The target is a DUF2505 family protein from Nocardia.

Target sequence: MSRSVHHTTPYPYPDELFHRALHSRDYWEQRIREIDGPEAELAAFDITPSGALVTVSTVIPASALPGPAATFRPNGVRYRYSESWSDPADGVARGRMQGQVEGMTISLGADLLVRRTDAGCEFSMSGSIEARVPLIGRLIEADMGKTFTSTAAAIDEFTMKWLENAA

Starting binder sequence: HDDDDDDDDDDDDEIAARLVAALIAFILFLAVVRGLDPEETAETLRELIERFPNGQVTLDELREALNYAFVFMFLFFRFNFRHHHH

Predicted complex (target, then binder):
Amino acid sequence: MSRSVHHTTPYPYPDELFHRALHSRDYWEQRIREIDGPEAELAAFDITPSGALVTVSTVIPASALPGPAATFRPNGVRYRYSESWSDPADGVARGRMQGQVEGMTISLGADLLVRRTDAGCEFSMSGSIEARVPLIGRLIEADMGKTFTSTAAAIDEFTMKWLENAA
Amino acid sequence: HDDDDDDDDDDDDEIAARLVAALIAFILFLAVVRGLDPEETAETLRELIERFPNGQVTLDELREALNYAFVFMFLFFRFNFRHHHH
């Protein structure tokens, strides 16, 4: 069972500026600090002529978990996501995002798209959330869908501020 | 030769009832605090209430669901407090 997620945002900035941000280590480090929090780190940032690959990892030690959760997760909680982007062609850049919590049956995957428009560009995400958890998996997927939407909106707000300063 | 069998069965039933109550509390937390759709919440509660008396929910399933629920609630509180400080 899985839950579909979708997100589309018009940007009043050229797709070239959007792509330049995706290729900036400083953009990702500041985005991670703003969105993912102090336990998150940029585990990989690889820029090649053919594209970009970014991996963000968050590790919460078991000592920081409440007792019942620490019993279930004696090695703590580690979640990781990656974003890959191909170079743009014909006003279109495509990407892929994948995230998971290690050792738990909870994951997110999404196709990413930046498309040039007359007013700037448009960013979109289309994917799914899966939580294979007895009894409550559907509700966990539903709550993750709300978190996906609010997180995507927060990233848009951060990115728009970033692009404004770059313009 | 089985002086603990009745005690073990009673203990398992008592444990299961407490785990179901805790799971119901988590489901209601999602509905009230997270604002999840009432229809999805009610459907999940209905399924739990129907399956539990029919022996269709094991103690292991209840423990696993609650372990995920505890981790998920912890992640919610950590994420939510972080993003409420603008």
């Amino acid at each position: 069972m899985s839950r579909s997620v979708h997100h589309t945002t018009p940007y009043p900035y050229p797709d070239e500026l959007f792509h330049r941000a995706l290729h900036s280590r400083d953009y990702w480090e500041q985005r991670i600090r703003e969105i993912d929090g102090p336990e998150a780190e940029l585990a990989a940032f690889d820029i090649t002529p053919s594209g970009a690959l970014v991996t963000v990892s968050t590790v919460i030690p078991a000592s920081a978990l409440p007792g019942p959760a620490a019993t279930f997760r004696p090695n703590g909680v580690r979640y990781r996501y990656s974003e890959s982007w191909s170079d743009p062609a014909d006003g279109v850049a495509r990407g892929r995002m994948q995230g998971q919590v290690e050792g738990m049956t909870i994951s997110l995957g999404a196709d990413l798209l930046v498309r040039r428009t007359d007013a700037g560009c448009e960013f979109s995400m289309s994917g799914s959330i899966e939580a294979r958890v007895p009894l409550i998996g559907r509700l966990i997927e539903a709550d993750m869908g709300k978190t996906f939407t609010s997180t995507a909106a927060a990233i848009d707000e951060f990115t728009m501020k970033w692009l404004e300063n770059a313009a | 030769h089985d002086d603990d069998d009745d005690d073990d069965d009673d203990d398992d039933d008592e444990i299961a009832a407490r785990l179901v109550a805790a799971l119901i509390a988590f489901i209601l937390f999602l509905a009230v605090v997270r604002g999840l759709d009432p229809e999805e919440t009610a459907e999940t509660l209905r399924e739990l209430i129907e399956r539990f008396p029919n022996g269709q929910v094991t103690l292991d399933e209840l423990r696993e669901a609650l372990n995920y629920a505890f981790v998920f609630m912890f992640l919610f509180f950590r994420f939510n407090f972080r993003h409420h400080h603008h």

All structures and binding outcomes here are computed predictions, with no measurements behind them.

## Mutant 1: Y68Q

The Y68Q mutant shows essentially unchanged predicted binding. In binder helix 3, glutamine keeps the tyrosine's hydrogen bonds to target T105 and its contacts with M104 and V133, but no longer reaches I106. The aromatic ring therefore seems dispensable. The starting design remains the reference, the best design so far, on which each mutant is built.

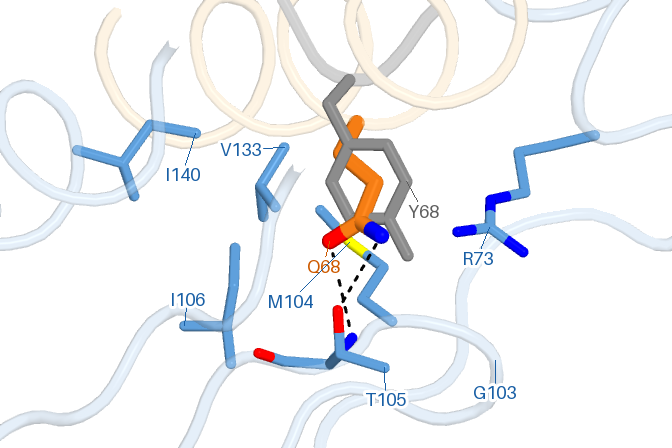
Y68Q, with the old side chain in gray, the new one in orange and target residues, including M104, T105, I106 and V133, in blue. These views use one predicted model apiece and draw its polar contacts as dashes; only those that persist from model to model count as bonds in the text.

## Mutant 2: E40Y+R51K+E64M+A69V

Against the reference, E40Y+R51K+E64M+A69V is predicted to give a far poorer binder. In helix 2, E40Y trades a salt bridge with target R3 for contact with A142. Binder M64 still meets target P134, while positions 51 and 69 make little contact before or after. Binder helix 1 also loses contacts with target L135, I136 and D143. These losses may contribute, but no swap is isolated.

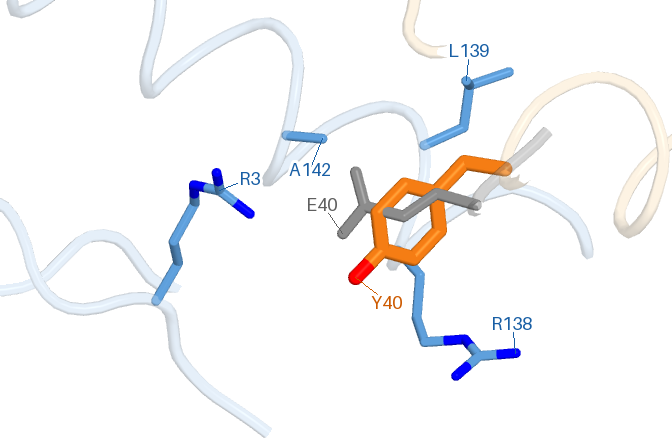
E40Y with target R3, R138, L139 and A142.

## Mutant 3: R34E+R51L+F79Y+H83Y

For R34E+R51L+F79Y+H83Y, the modelled interface binds far worse. The binder cannot be placed reliably, so its new contacts are unknown. In the reference, binder R34 pairs with target D143 and hydrogen-bonds to T147, H83 bonds to the backbone of target I35, and the other swapped residues are peripheral. An acid at position 34 could repel D143, although the accompanying swaps may also matter.

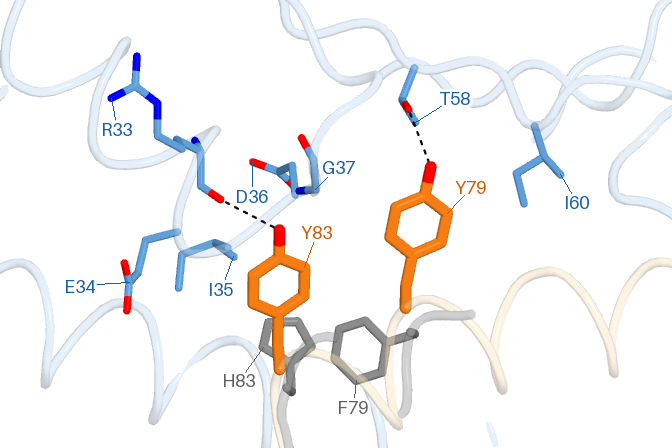
H83Y and F79Y with target I35, D36, G37 and I60.

## Mutant 4: N67L

As a result of N67L, predicted affinity is lost. The asparagine in helix 3 rests against target F72, and leucine extends this contact to A69, R73 and M104. Elsewhere, binder A65 loses target L135, and binder L75 replaces R78 against target I60. The broader local contact may come at the expense of how the whole helix sits.

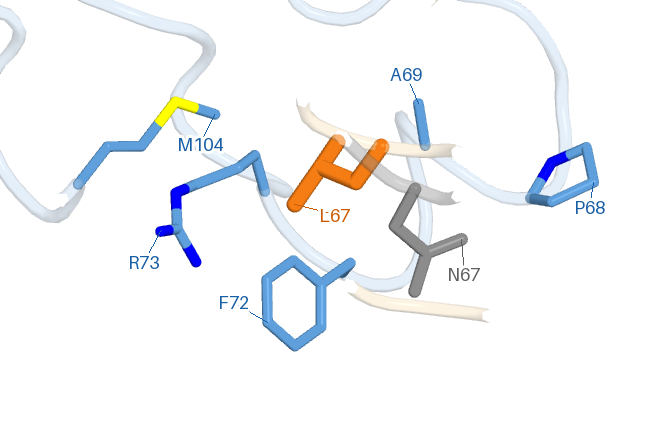
N67L with target A69, F72, R73 and M104.

## Mutant 5: T44I

The T44I mutant shows improved predicted binding. Threonine in helix 2 contacts target L139, whereas isoleucine reaches both L139 and R138. Binder F26 and L48 also gain contacts with target L139 and L135, respectively. Isoleucine keeps threonine's branched shape but replaces its hydroxyl with hydrocarbon, which probably suits this nonpolar patch. This mutant becomes the reference.

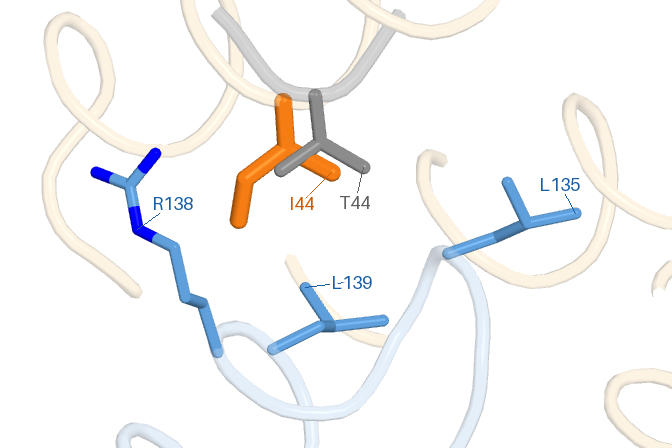
T44I with target L135, R138 and L139.

## Mutant 6: I27V+L36D+E47Y+Y68F

Relative to the new reference, I27V+L36D+E47Y+Y68F is predicted to leave a much weaker binder. The shorter V27 loses target I136, Y47 gives up a salt bridge to target R138, and F68 lacks the hydroxyl that bonded to target T105. In the binder loop, D36 pairs with target K146 but leaves L139 and lies near the like-charged D143. Any of these swaps could be costly.

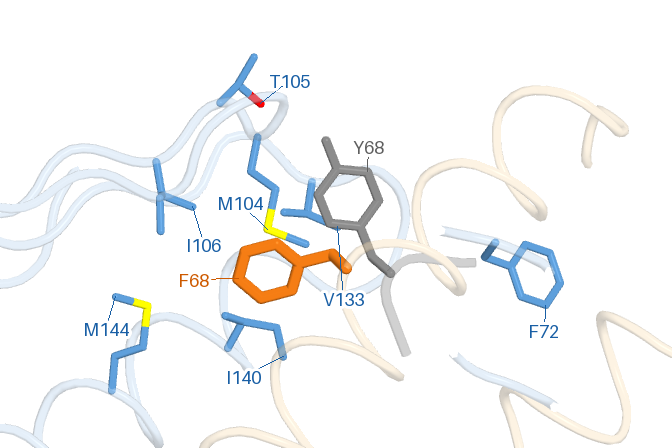
Y68F with target M104, T105, I106 and V133.

## Mutant 7: L30Y

For L30Y, the computed interface binds about as well as before. Leucine in helix 1 touches target L139 and D143, while tyrosine leaves L139 and hydrogen-bonds to D143. The polar gain may simply offset the lost nonpolar contact. The reference still carries only T44I.

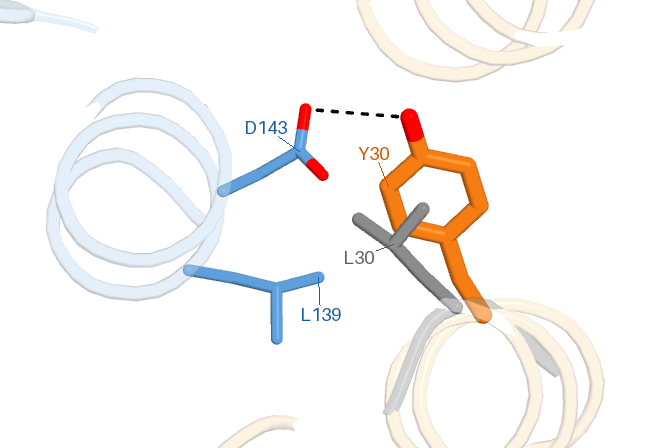
L30Y with target L139 and D143.

## Mutant 8: A65F

With A65F, predicted affinity falls sharply. The alanine in helix 3 lies against target L135 and I136, and the mutant yields no dependable bound arrangement. A phenyl ring is probably too large for a place where the helix runs so close to the target loop.

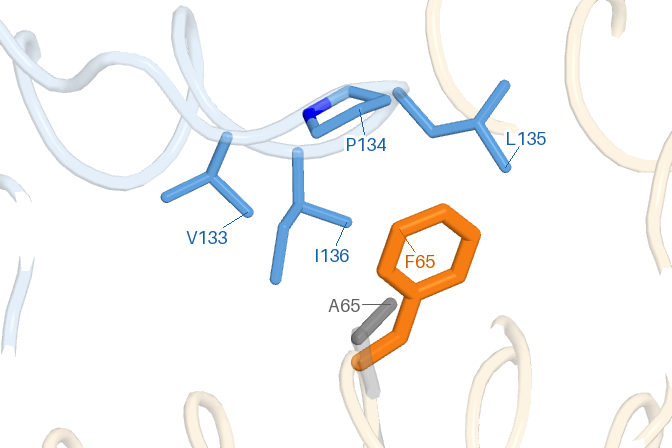
A65F with target V133, P134, L135 and I136.

## Mutant 9: L36V+E47H+N67D+F72W

The L36V+E47H+N67D+F72W mutant shows reduced predicted binding. Binder V36 loses target L139 and K146, and H47 drops the salt bridge to target R138. In helix 3, D67 gains a salt bridge to target R73, while W72 keeps the phenylalanine's contacts and adds a hydrogen bond to target D143. The new polar interactions apparently fail to compensate for the losses.

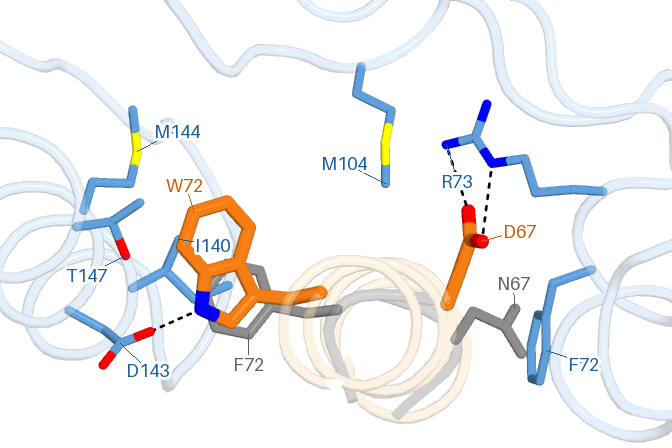
Binder F72W and N67D with target F72, R73, I140, D143 and M144.

## Mutant 10: E47T+V57L+F74Y+R78V

Against the reference, E47T+V57L+F74Y+R78V is expected to make a far poorer binder. Binder L57 and Y74 keep their predecessors' partners, but T47 and V78 lose salt bridges to target R138 and E39, respectively. Binder L48 and L62 also come away from target L135. Both charge pairing and nonpolar enclosure seem to suffer, and their effects cannot be separated.

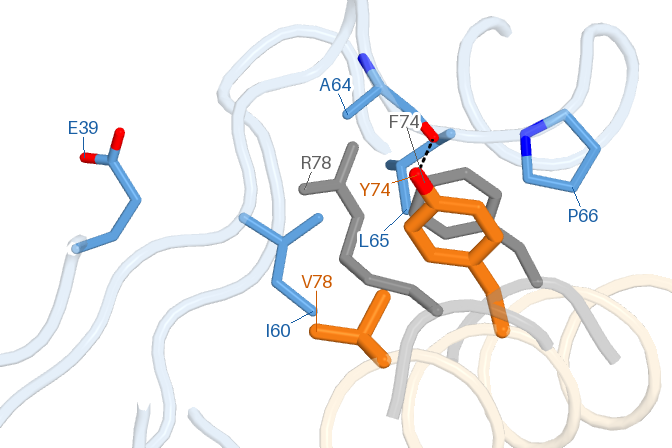
F74Y and R78V with target E39, I60, A64, L65 and P66.

## Mutant 11: A65E

For A65E, the modelled interface binds worse. Glutamate reaches target V133 and hydrogen-bonds to the backbone of L135 and I136, but loses alanine's snug contact with I136. Binder L23 and F26 also separate from target L135 and L139, respectively. As with phenylalanine, extra size may disturb the fit, and partly burying a charge could add to the cost.

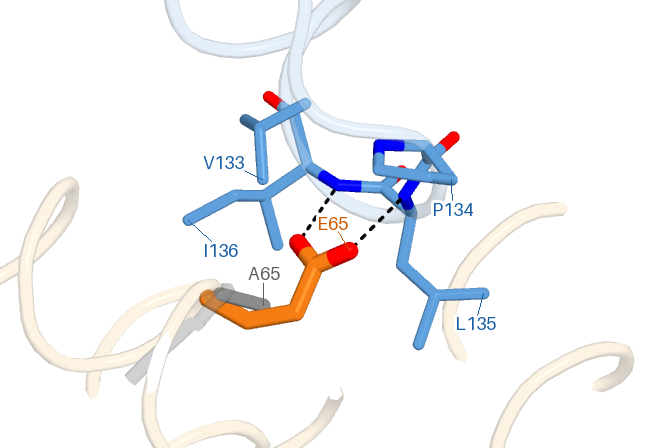
A65E with target V133, P134, L135 and I136.

## Mutant 12: R82M

As a result of R82M, predicted affinity is neither appreciably gained nor lost. Late in helix 3, the arginine forms a salt bridge with target E39 and bonds to the backbone of D36. Methionine merely lies against target D36 and G37, suggesting that those polar interactions bring little net benefit. The reference keeps R82.

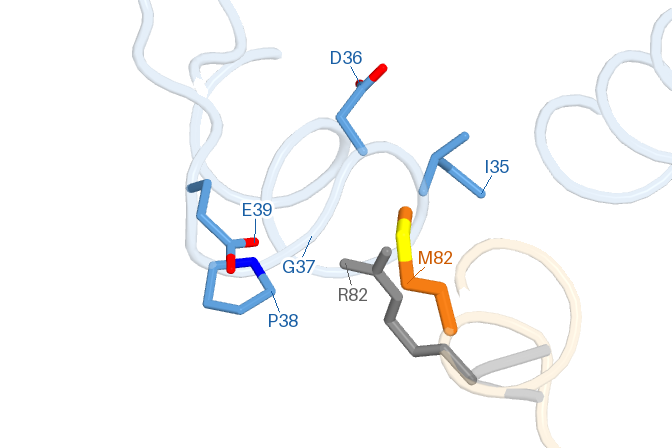
R82M with target D36, G37, P38 and E39.

## Mutant 13: L30Y+N67G+Y68V+V71L

The L30Y+N67G+Y68V+V71L mutant shows stronger predicted binding. Binder Y30 again bonds to target D143, and G67 only grazes the target. V68 gives up target M104, I106 and the hydrogen bonds to T105, but reaches I140. Position 71 shifts from target A69, F72 and M104 to V77.

Because L30Y alone is neutral, a better nonpolar fit along helix 3 is a plausible explanation, though no single swap can be credited. All four join T44I in the reference.

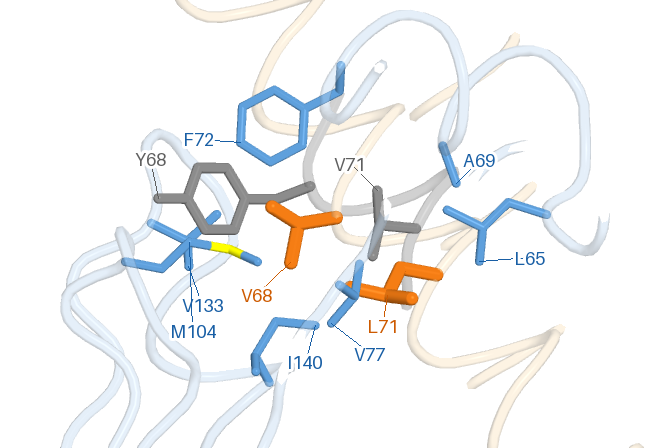
Y68V and V71L with target F72, V77, M104, V133 and I140.

## Mutant 14: I44F+E47Y+G67F+R82W

Compared with the updated reference, I44F+E47Y+G67F+R82W is predicted to be a much poorer binder. Binder F44 retains target R138 and L139, and F67 settles against target F72. Y47 exchanges the salt bridge to target R138 for contact with L135, while W82 loses a hydrogen bond to the backbone of target I35. Binder L23 and F26 also lose contacts, so the added aromatic bulk may displace helix 1.

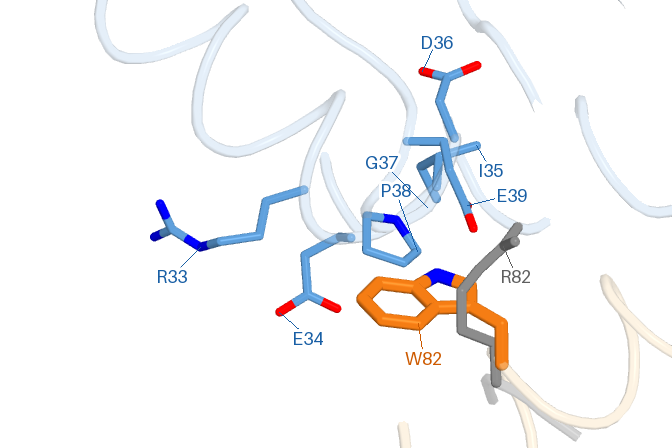
R82W with target I35, G37 and P38.

## Mutant 15: E39D

For E39D, the modelled interface binds no differently. This binder position in helix 2 makes no lasting contact with the target as either glutamate or aspartate, and the charge is preserved, which probably explains the result. The swap is not carried forward.

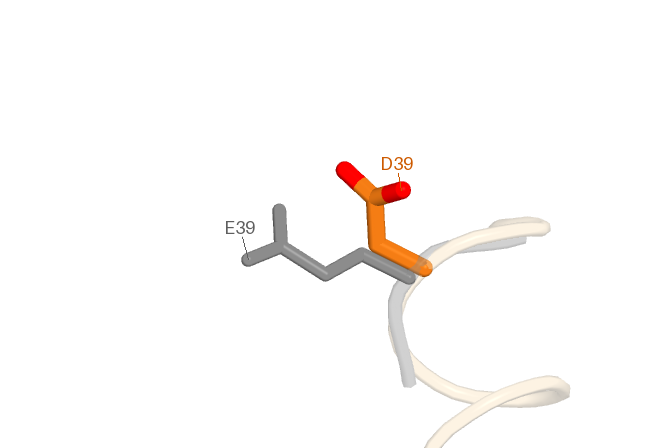
Binder E39D, with no target residue near enough to be drawn.

## Mutant 16: L36M+E40Q+A65I+V68M

With L36M+E40Q+A65I+V68M, much predicted affinity is lost. Binder M36 trades target K146 for D143, and Q40 replaces the salt bridge to target R3 with a hydrogen bond to the R138 backbone. I65 adds target P134, while M68 trades target I140 for M104. Binder L23 loses both target L135 and I136. Crowding at position 65 would agree with the earlier single swaps there, but is not isolated here.

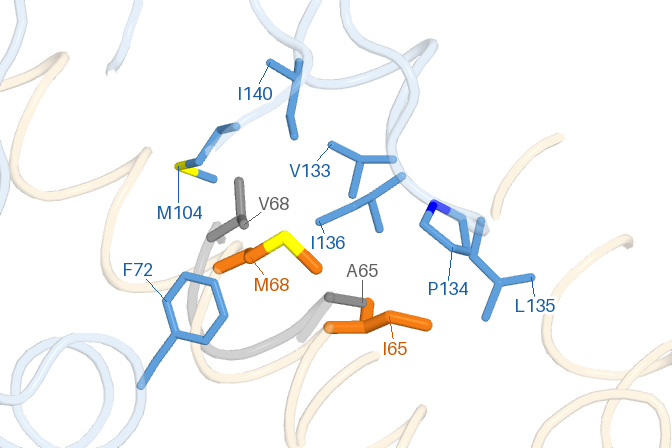
V68M and A65I with target M104, V133, P134, L135, I136 and I140.

## The final design

The best design is mutant 13, which carries L30Y+T44I+N67G+Y68V+V71L relative to the start. It is predicted to bind far better than the starting design, and its interface is modelled with confidence.

Final binder sequence: HDDDDDDDDDDDDEIAARLVAALIAFILFYAVVRGLDPEETAEILRELIERFPNGQVTLDELREALGVAFLFMFLFFRFNFRHHHH

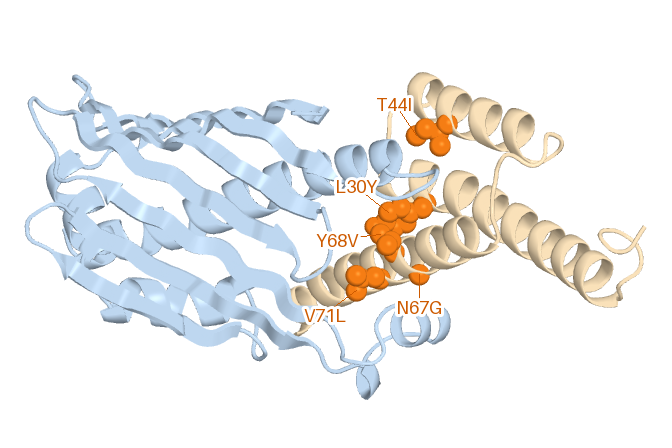
The final complex, with the target in pale blue, the binder in pale orange and side chains that differ from the start as orange spheres.

## What the target wants from a binder

The predictions favor a close nonpolar fit around target L135, I136 and L139, supplied by binder L23, F26, I27, L36, I44, L48, V57, L62 and A65. Isoleucine at 44 is the only individually demonstrated gain, and position 65 does best as a small alanine.

Along helix 3, the favored combination is G67 with aliphatic V68 and L71, the latter two facing target V133, I140 and V77. Binder F70, F72 and F74 cover further nonpolar surface. Around this core, the best model pairs binder R34 with target D143, E40 with target R3, E43 and E47 with target R138, and R78 with target E39. Mutants that remove the charge at 34, 40, 47 or 78 all fare worse, although always alongside other swaps. Binder positions 30, 39 and 82 tolerate the single swaps tried.

The predictions argue against enlarging position 65, placing leucine at 67 in the starting helix, or combining swaps that break those salt bridges or loosen helix 1 from target L135, I136 and L139. An added contact or hydrogen bond is best judged by what the rest of the interface gives up for it.